# Nanobody design against an Actinomycetota glutaredoxin

Target glutaredoxin: MTGASPQPAGEPQLGATRVDITVVSTPACHYCADAELALTVIADRYPIHVRIVELESPEGLRLTARHRPAMSPLVLVNGQFFSAGRLPRKKLLAVLSTAIAEGTSSGDGSWVAS

Starting nanobody, numbered sequentially along its chain: QLQLQESGPGLVKPSETLSLTCTVSGGRSSTSGYFWSWIRQPPGKGLEWIGHIKLNVFPYYNPSLENRVTISVDTSKNQFSLKLSSVTAADTAVYYCARSTIIYRDSGEYDYRGQGTLVTVSS

Predicted structure:
């Protein structure tokens, strides 16, 4: 019974409803710019945390080798492959809405947040 | 090492335009690949994101402020600027400029941030 023990950095803990998004991006890429703008807008309404990773960085190269996207940008949601190329906004919003619903335990059978 | 410094008047009258400049010095002054942001902290409150600009992309502003905000970049001077029109006492705050590769509204996750400048809106 050690209620004051420090939180170790490695302890598995889900953030409440935060959704982590990774975008592997490159400068001369219209779909990348479009995705970044869309995610900027989505961040106003959804608890997303978006990290932009340069394609040619060490991390970008590792992610590209792992997921082998056919086009940029590569987009991951909570570390899992989500899309490559044009960002499918409706599919993304559905995933985000599901994540928010899982964070609430009551009233879920009536209405979607308007 | 990259440094950001806010400058501009510390006192602005109600209904006038608040105008600030952020000067970027040190390091590479390339603006490509980063979000260049303005944020503020009203007295006794948390940080509020005002907006940002990424080079060659349209600026994007906090919807609650967007009709009053203009953010612009002058790459020849390594500067980006904020104009906030029609100010009231509610716009009194410490204003910061910042750089980031992160989009996140709930915290000030910026890899570089200026020291901040207090702007008071008062008759």
């Amino acid at each position: 019974m050690t209620g004051a023990s420090p939180q170790p950095a490695g302890e598995p803990q889900l953030g409440a409803t935060r959704v982590d998004i990774t975008v592997v991006s490159t400068p001369a890429c219209h779909y990348c710019a479009d995705a970044e703008l869309a995610l900027t807008v989505i961040a106003d309404r959804y608890p997303i945390h978006v990290r932009i990773v340069e394609l040619e960085s060490p991390e970008g190269l590792r992610l590209t080798a792992r997921h082998r996207p056919a086009m940029s940008p590569l987009v991951l949601v909570n570390g899992q492959f989500f899309s490559a190329g044009r960002l499918p906004r409706k599919k993304l919003l559905a995933v985000l809405s599901t994540a928010i619903a899982e964070g609430t335990s009551s009233g879920d059978g009536s209405w979607v947040a308007s | 090492q990259l440094q950001l410094q806010e400058s501009g008047p510390g006192l602005v009258k109600p209904s006038e335009t608040l105008s600030l400049t952020c000067t970027v010095s040190g390091g590479r002054s390339s603006t490509s690949g980063y979000f260049w942001s303005w944020i503020r902290q009203p007295p006794g409150k948390g940080l509020e994101w005002i907006g940002h600009i990424k080079l060659n992309v349209f600026p994007y502003y906090n919807p609650s402020l967007e009709n009053r905000v203009t953010i612009s970049v002058d790459t020849s001077k390594n500067q980006f600027s904020l104009k906030l029109s029609s100010v009231t006492a509610a716009d009194t705050a410490v204003y910061y400029c910042a750089r980031s590769t992160i989009i996140y509204r709930d915290s000030g996750e910026y890899d570089y941030r200026g020291q901040g400048t207090l702007v008071t809106v008062s008759s």

All structures and binding outcomes here are computational estimates, and none has been measured.

## Step 1: F35Y

The calculation favors F35Y, in CDR1, and the variant becomes the current lead. Phenylalanine only grazes target E36, T40 and I52, whereas tyrosine hydrogen-bonds to E36, and the pose shifts. The added hydroxyl probably helps by giving that carboxylate a polar partner.

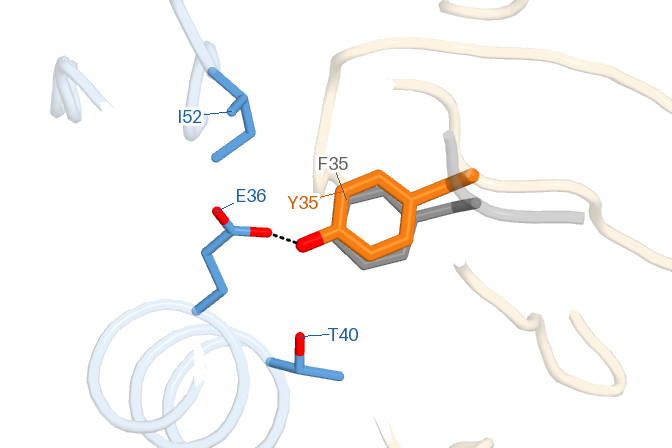
F35Y beside target E36, T40 and I52, with the old side chain gray, the new one orange and target residues blue. Dashes in these pictures mark polar contacts in a single prediction; the text goes by what most predictions agree on, which may be fewer bonds.

## Step 2: Y35V

Y35V, at the same position, is disfavored. Valine cannot reproduce tyrosine's hydrogen bond to target E36, and no reliable pose emerges. It is probably also too short to reach the helix, so tyrosine stays.

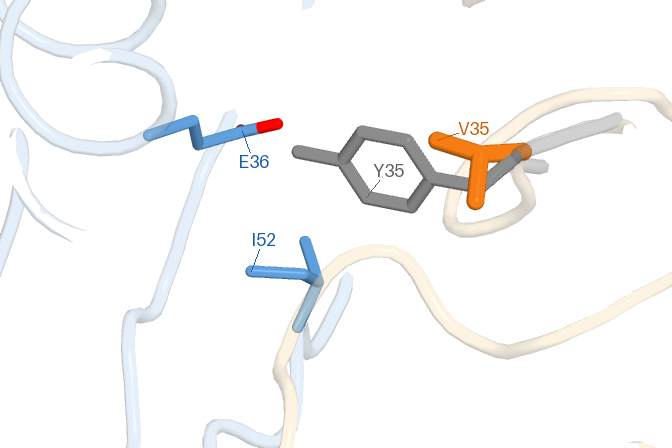
Y35V laid onto the earlier pose, near target E36 and I52.

## Step 3: Y60L, I102D and Y104V

Together, Y60L in CDR2 and I102D and Y104V in CDR3 are strongly disfavored. In the current lead, Y60 rests on target T40, V41 and D44 and hydrogen-bonds to D44. Binder I102 meets target H49, while Y104 covers target R18, I48 and H49. The variant cannot be placed confidently. Lost packing is a plausible cause, but no single change can be blamed.

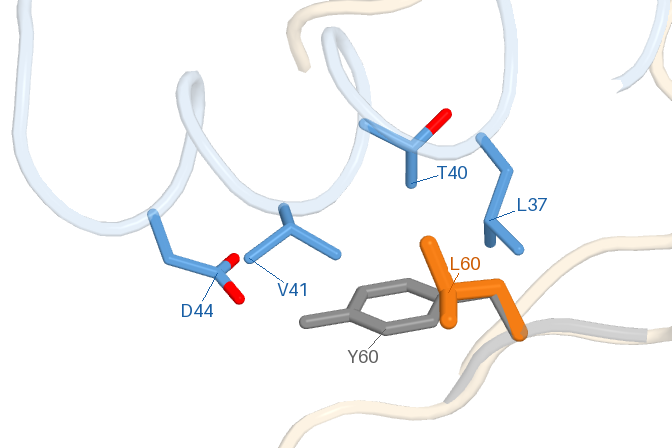
Y60L laid onto the earlier pose, near target L37, T40, V41 and D44.

## Step 4: T101R, R105K and S107T

The calculation strongly disfavors the CDR3 changes T101R, R105K and S107T. Binder T101 pairs backbone to backbone with target I52, while S107 has no steady partner. Binder R105 hydrogen-bonds to the target's T40 backbone, lies against A43 and forms a salt bridge with D44. Lysine keeps the charge but lacks arginine's broad hydrogen-bonding group, which may contribute to the uncertain pose, though the other changes could too.

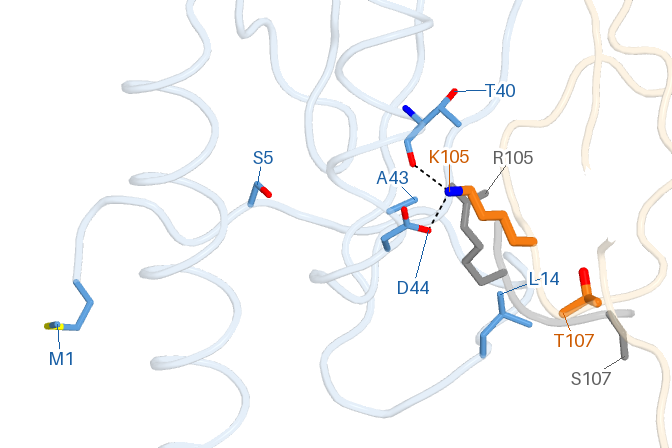
R105K and S107T, with target residues including T40, A43 and D44.

## Step 5: E109Y

E109Y, in CDR3, is heavily disfavored. The glutamate touches target H49 and hydrogen-bonds to it, while the tyrosine variant has no dependable pose. A bulky neutral ring may be unable to meet the histidine as the carboxylate does.

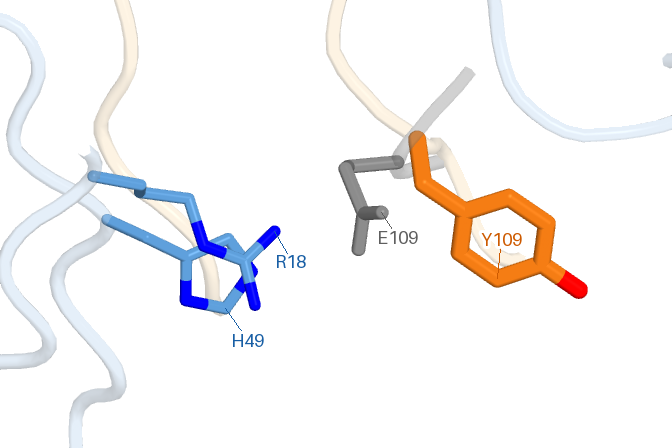
E109Y laid onto the earlier pose, near target R18 and H49.

## Step 6: Y60T

Y60T is disfavored by a wide margin. Tyrosine spans target T40, V41 and D44, and with threonine the complex is no longer predicted confidently. Threonine also has a hydroxyl, but probably lacks the length to deliver it to D44 or cover the helix.

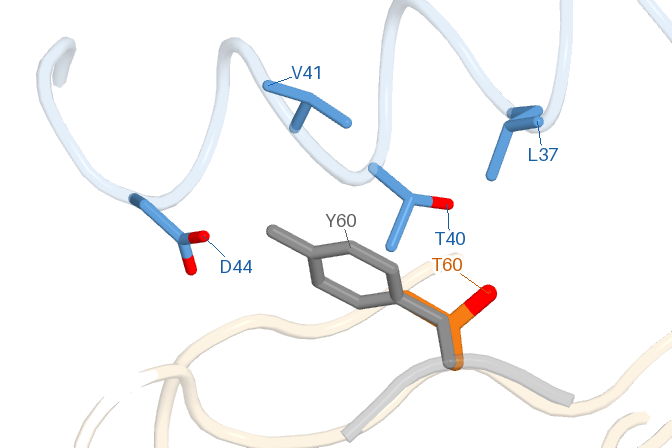
Y60T laid onto the earlier pose, near target L37, T40, V41 and D44.

## Step 7: G33D

The calculation strongly disfavors G33D in CDR1. Glycine sits just within reach of target E54, and the aspartate variant finds no convincing pose. Repulsion between neighboring carboxylates is a reasonable explanation.

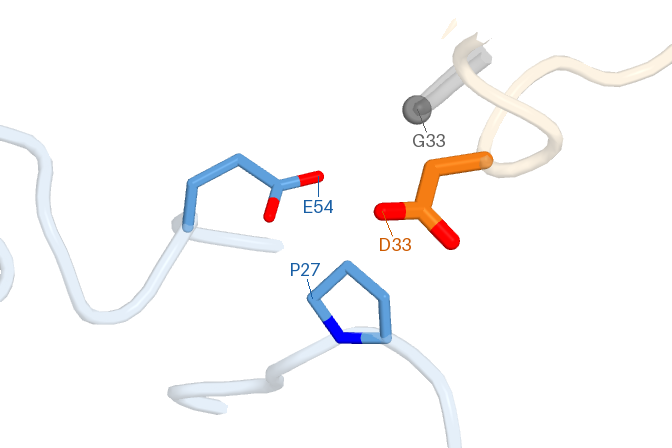
G33D with target P27 and E54.

## Step 8: R105H

R105H is sharply disfavored. Arginine links the target's T40 backbone, A43 and D44, whereas histidine leaves the binder's placement uncertain. Shorter and mostly uncharged, histidine probably cannot sustain the salt bridge.

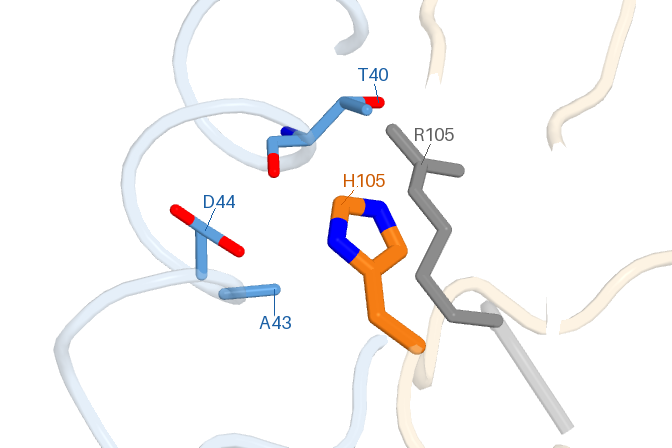
R105H with target T40, A43 and D44.

## Step 9: F58G

F58G, in CDR2, is strongly favored and joins F35Y in the current lead. Neither residue at position 58 contacts the target steadily. However, the pose shifts, and neighboring binder V57 settles against target A33, E36 and L37, while binder I103 loses its contact with target T40.

The benefit therefore seems indirect. Removing the ring, or gaining glycine's backbone freedom, may let the loop bring its hydrophobic valine onto the helix.

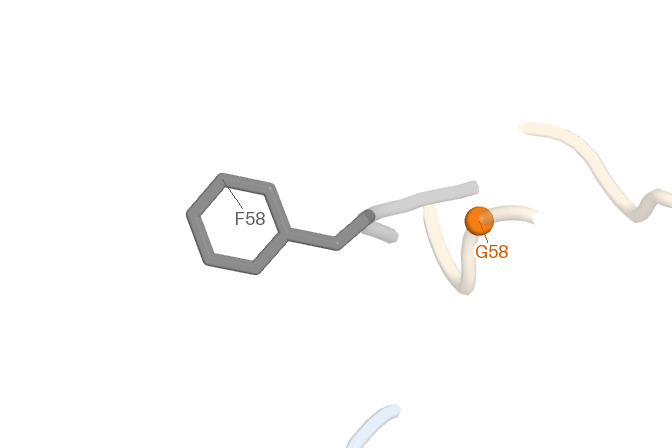
F58G, with no target residue close enough to be drawn.

## Step 10: I103L

The calculation heavily disfavors I103L in CDR3. Isoleucine lies against target V50, and their backbones share a hydrogen bond. Leucine is equally large and similarly hydrophobic, yet yields no reliable pose. Isoleucine's branching next to the backbone may better suit pairing with this target strand.

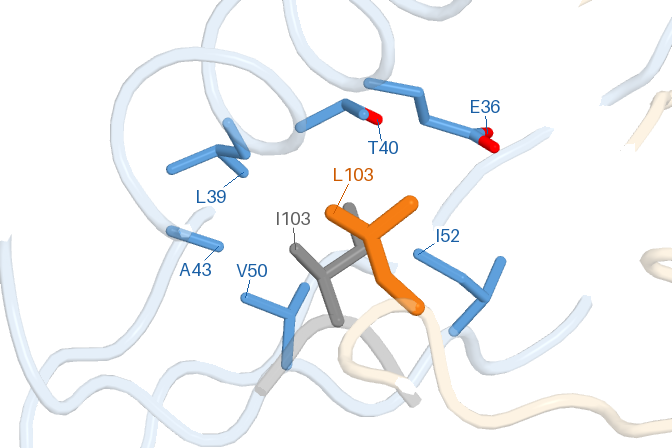
I103L among target residues including T40, V50 and I52.

## Step 11: N56H, Y60F and D106N

The combination of N56H and Y60F in CDR2 with D106N in CDR3 is strongly disfavored. Binder N56 only brushes target A33, and binder D106 has no stable contact. Y60F removes the hydroxyl available to target D44, making it a natural suspect for the unresolved pose, but this step does not isolate it.

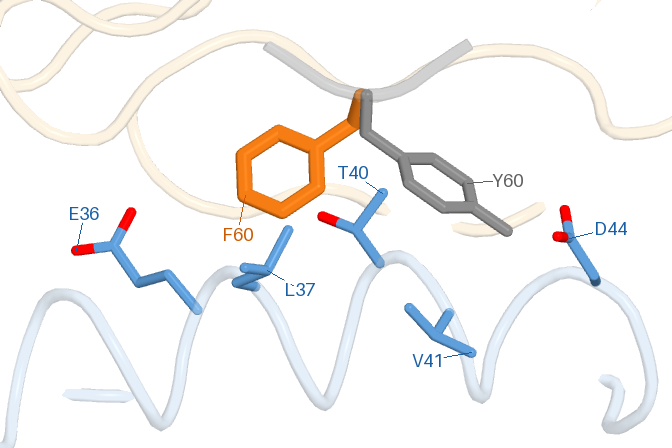
Y60F laid onto the earlier pose, near target residues including T40, V41 and D44.

## Step 12: G33A, N56S and Y104D

Together, G33A, N56S and Y104D are favored, and all three enter the current lead. Binder A33 grazes target E54, as glycine did. Serine at position 56 trades a faint contact with target A33 for packing against P27, in a target loop.

Binder D104 still touches target H49 but gives up R18 and I48, and binder E109 keeps only its hydrogen bond to H49. The new proline contact may explain the gain, although the changes are not separated here.

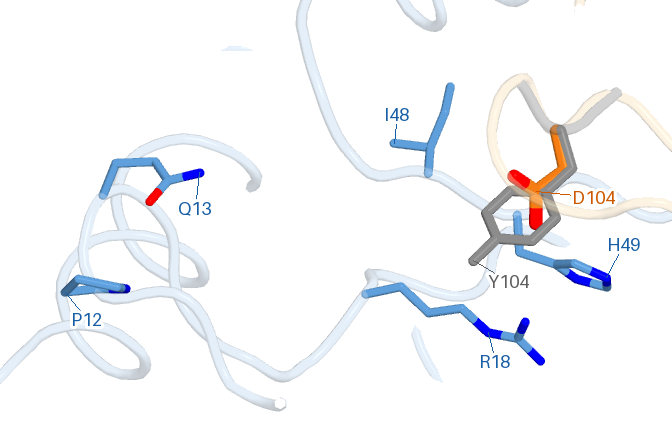
Y104D with target residues including R18, I48 and H49.

## Step 13: H52D

H52D, in CDR2, is disfavored by a large margin. Histidine rests on target T40, and the aspartate variant cannot be positioned reliably. The likely costs are a lost ring and a negative charge near a helix already bearing target E36 and D44.

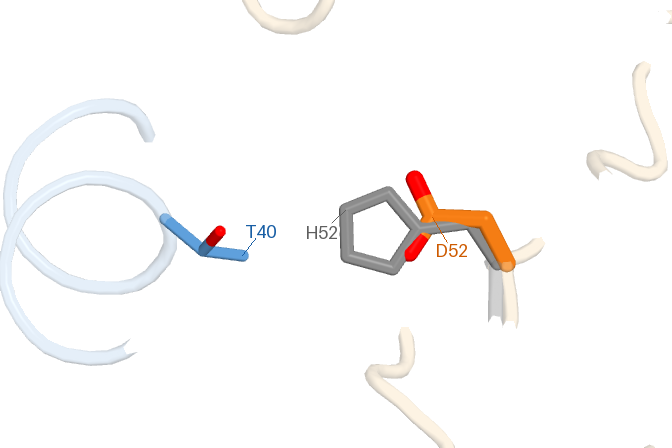
H52D laid onto the earlier pose, beside target T40.

## Step 14: D104Y

The reversal D104Y is neither favored nor disfavored, so the current lead keeps aspartate. Tyrosine regains target R18 and I48, and binder E109 again leans on target H49, but this extra contact brings no clear predicted benefit. The gain in step 12 thus probably comes from G33A, N56S or both.

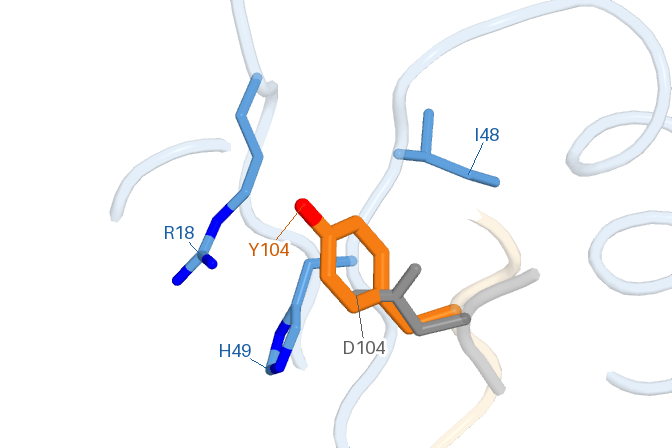
D104Y with target R18, I48 and H49.

## Step 15: I102V, I103L and R105Y

The calculation strongly disfavors I102V, I103L and R105Y together. In the current lead, these CDR3 isoleucines lie along target H49, V50 and R51, while the arginine reaches target D44. The variant has no trustworthy pose. I103L was already costly alone, and tyrosine cannot form a salt bridge, so the result says little about I102V.

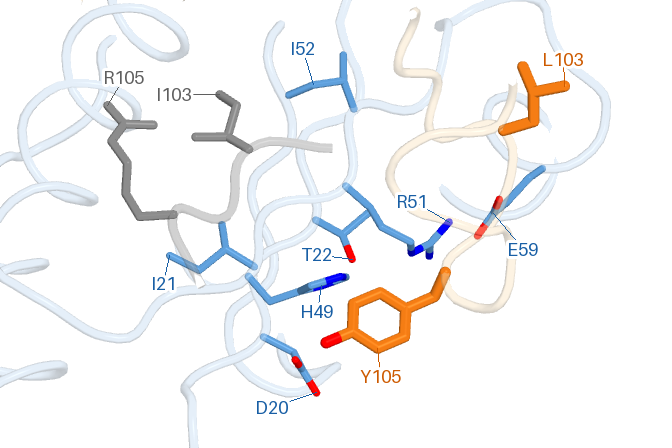
I103L and R105Y laid onto the earlier pose, with target residues including H49, R51 and I52.

## Step 16: K54L, I102V and E109Y

Combining K54L in CDR2 with I102V and E109Y is heavily disfavored. Leucine removes the charge that pairs with target E36, valine shortens the side chain lying on target H49 and R51, and tyrosine replaces a hydrogen-bond partner of H49. The pose becomes uncertain. Since E109Y alone was strongly disfavored, the cost of the other changes remains unknown.

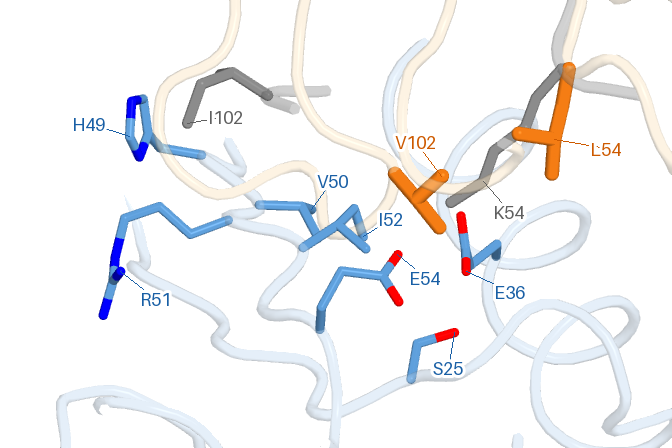
I102V and K54L laid onto the earlier pose, with target residues including E36, H49 and R51.

## Step 17: R105S

R105S is strongly disfavored. Arginine's contacts with target T40, A43 and D44 give way to serine touching target P47 and hydrogen-bonding to the I48 backbone. Target T40 gains contact with binder I103 but loses binder H52. These new interactions apparently cannot replace arginine's reach and charge.

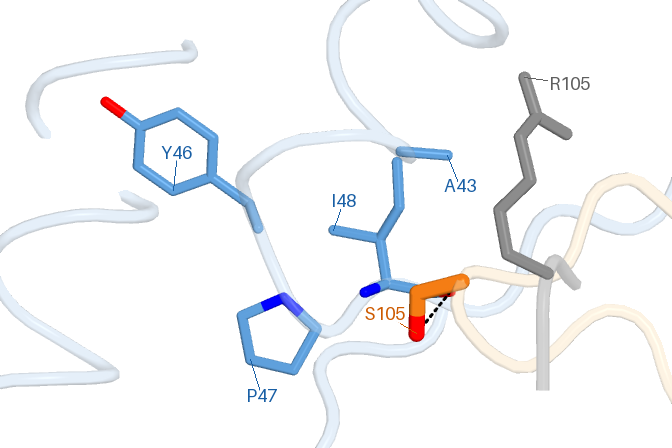
R105S with the old binder laid onto the new pose, near target A43, Y46, P47 and I48.

## The resulting design

The best design comes from step 12. It carries G33A, F35Y, N56S, F58G and Y104D, is strongly favored over the start, and has a confidently predicted interface.

Its sequence: QLQLQESGPGLVKPSETLSLTCTVSGGRSSTSAYYWSWIRQPPGKGLEWIGHIKLSVGPYYNPSLENRVTISVDTSKNQFSLKLSSVTAADTAVYYCARSTIIDRDSGEYDYRGQGTLVTVSS

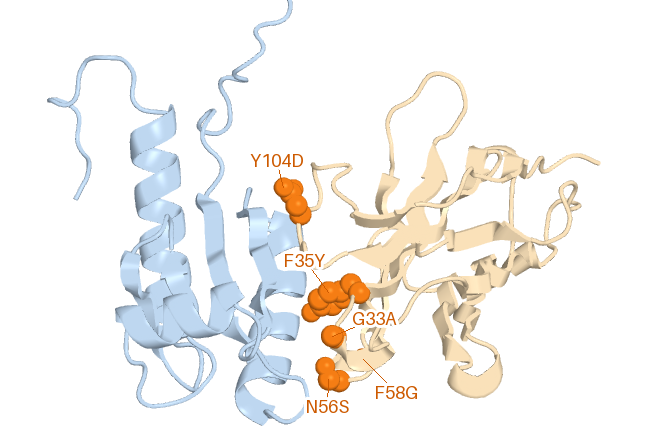
The whole complex, with the target pale blue, the binder pale orange and side chains that differ from the start as orange spheres.

## What this target wants from a binder

Along the target helix bearing E36 and D44, the predictions favor giving each acid a positive charge and a tyrosine: binder K54 and Y35 for E36, and R105 and Y60 for D44. Single changes support Y35, Y60 and R105, while the case for K54 rests on its modelled contact. Binder H52 and V57 add packing, with glycine at 58 apparently letting the valine approach.

Along the target strand, the predictions favor backbone pairing through binder T101 and I103, with isoleucine preferred to leucine at 103. Binder I102 supplies hydrophobic packing, and E109 a polar partner for target H49. Binder position 104 accepts either aspartate or tyrosine. Elsewhere, the small binder residues A33 and S56 appear favorable as a pair.

The predictions argue against aspartate at binder positions 33 and 52, short side chains at 35 and 60, tyrosine at 109, and giving up arginine at 105.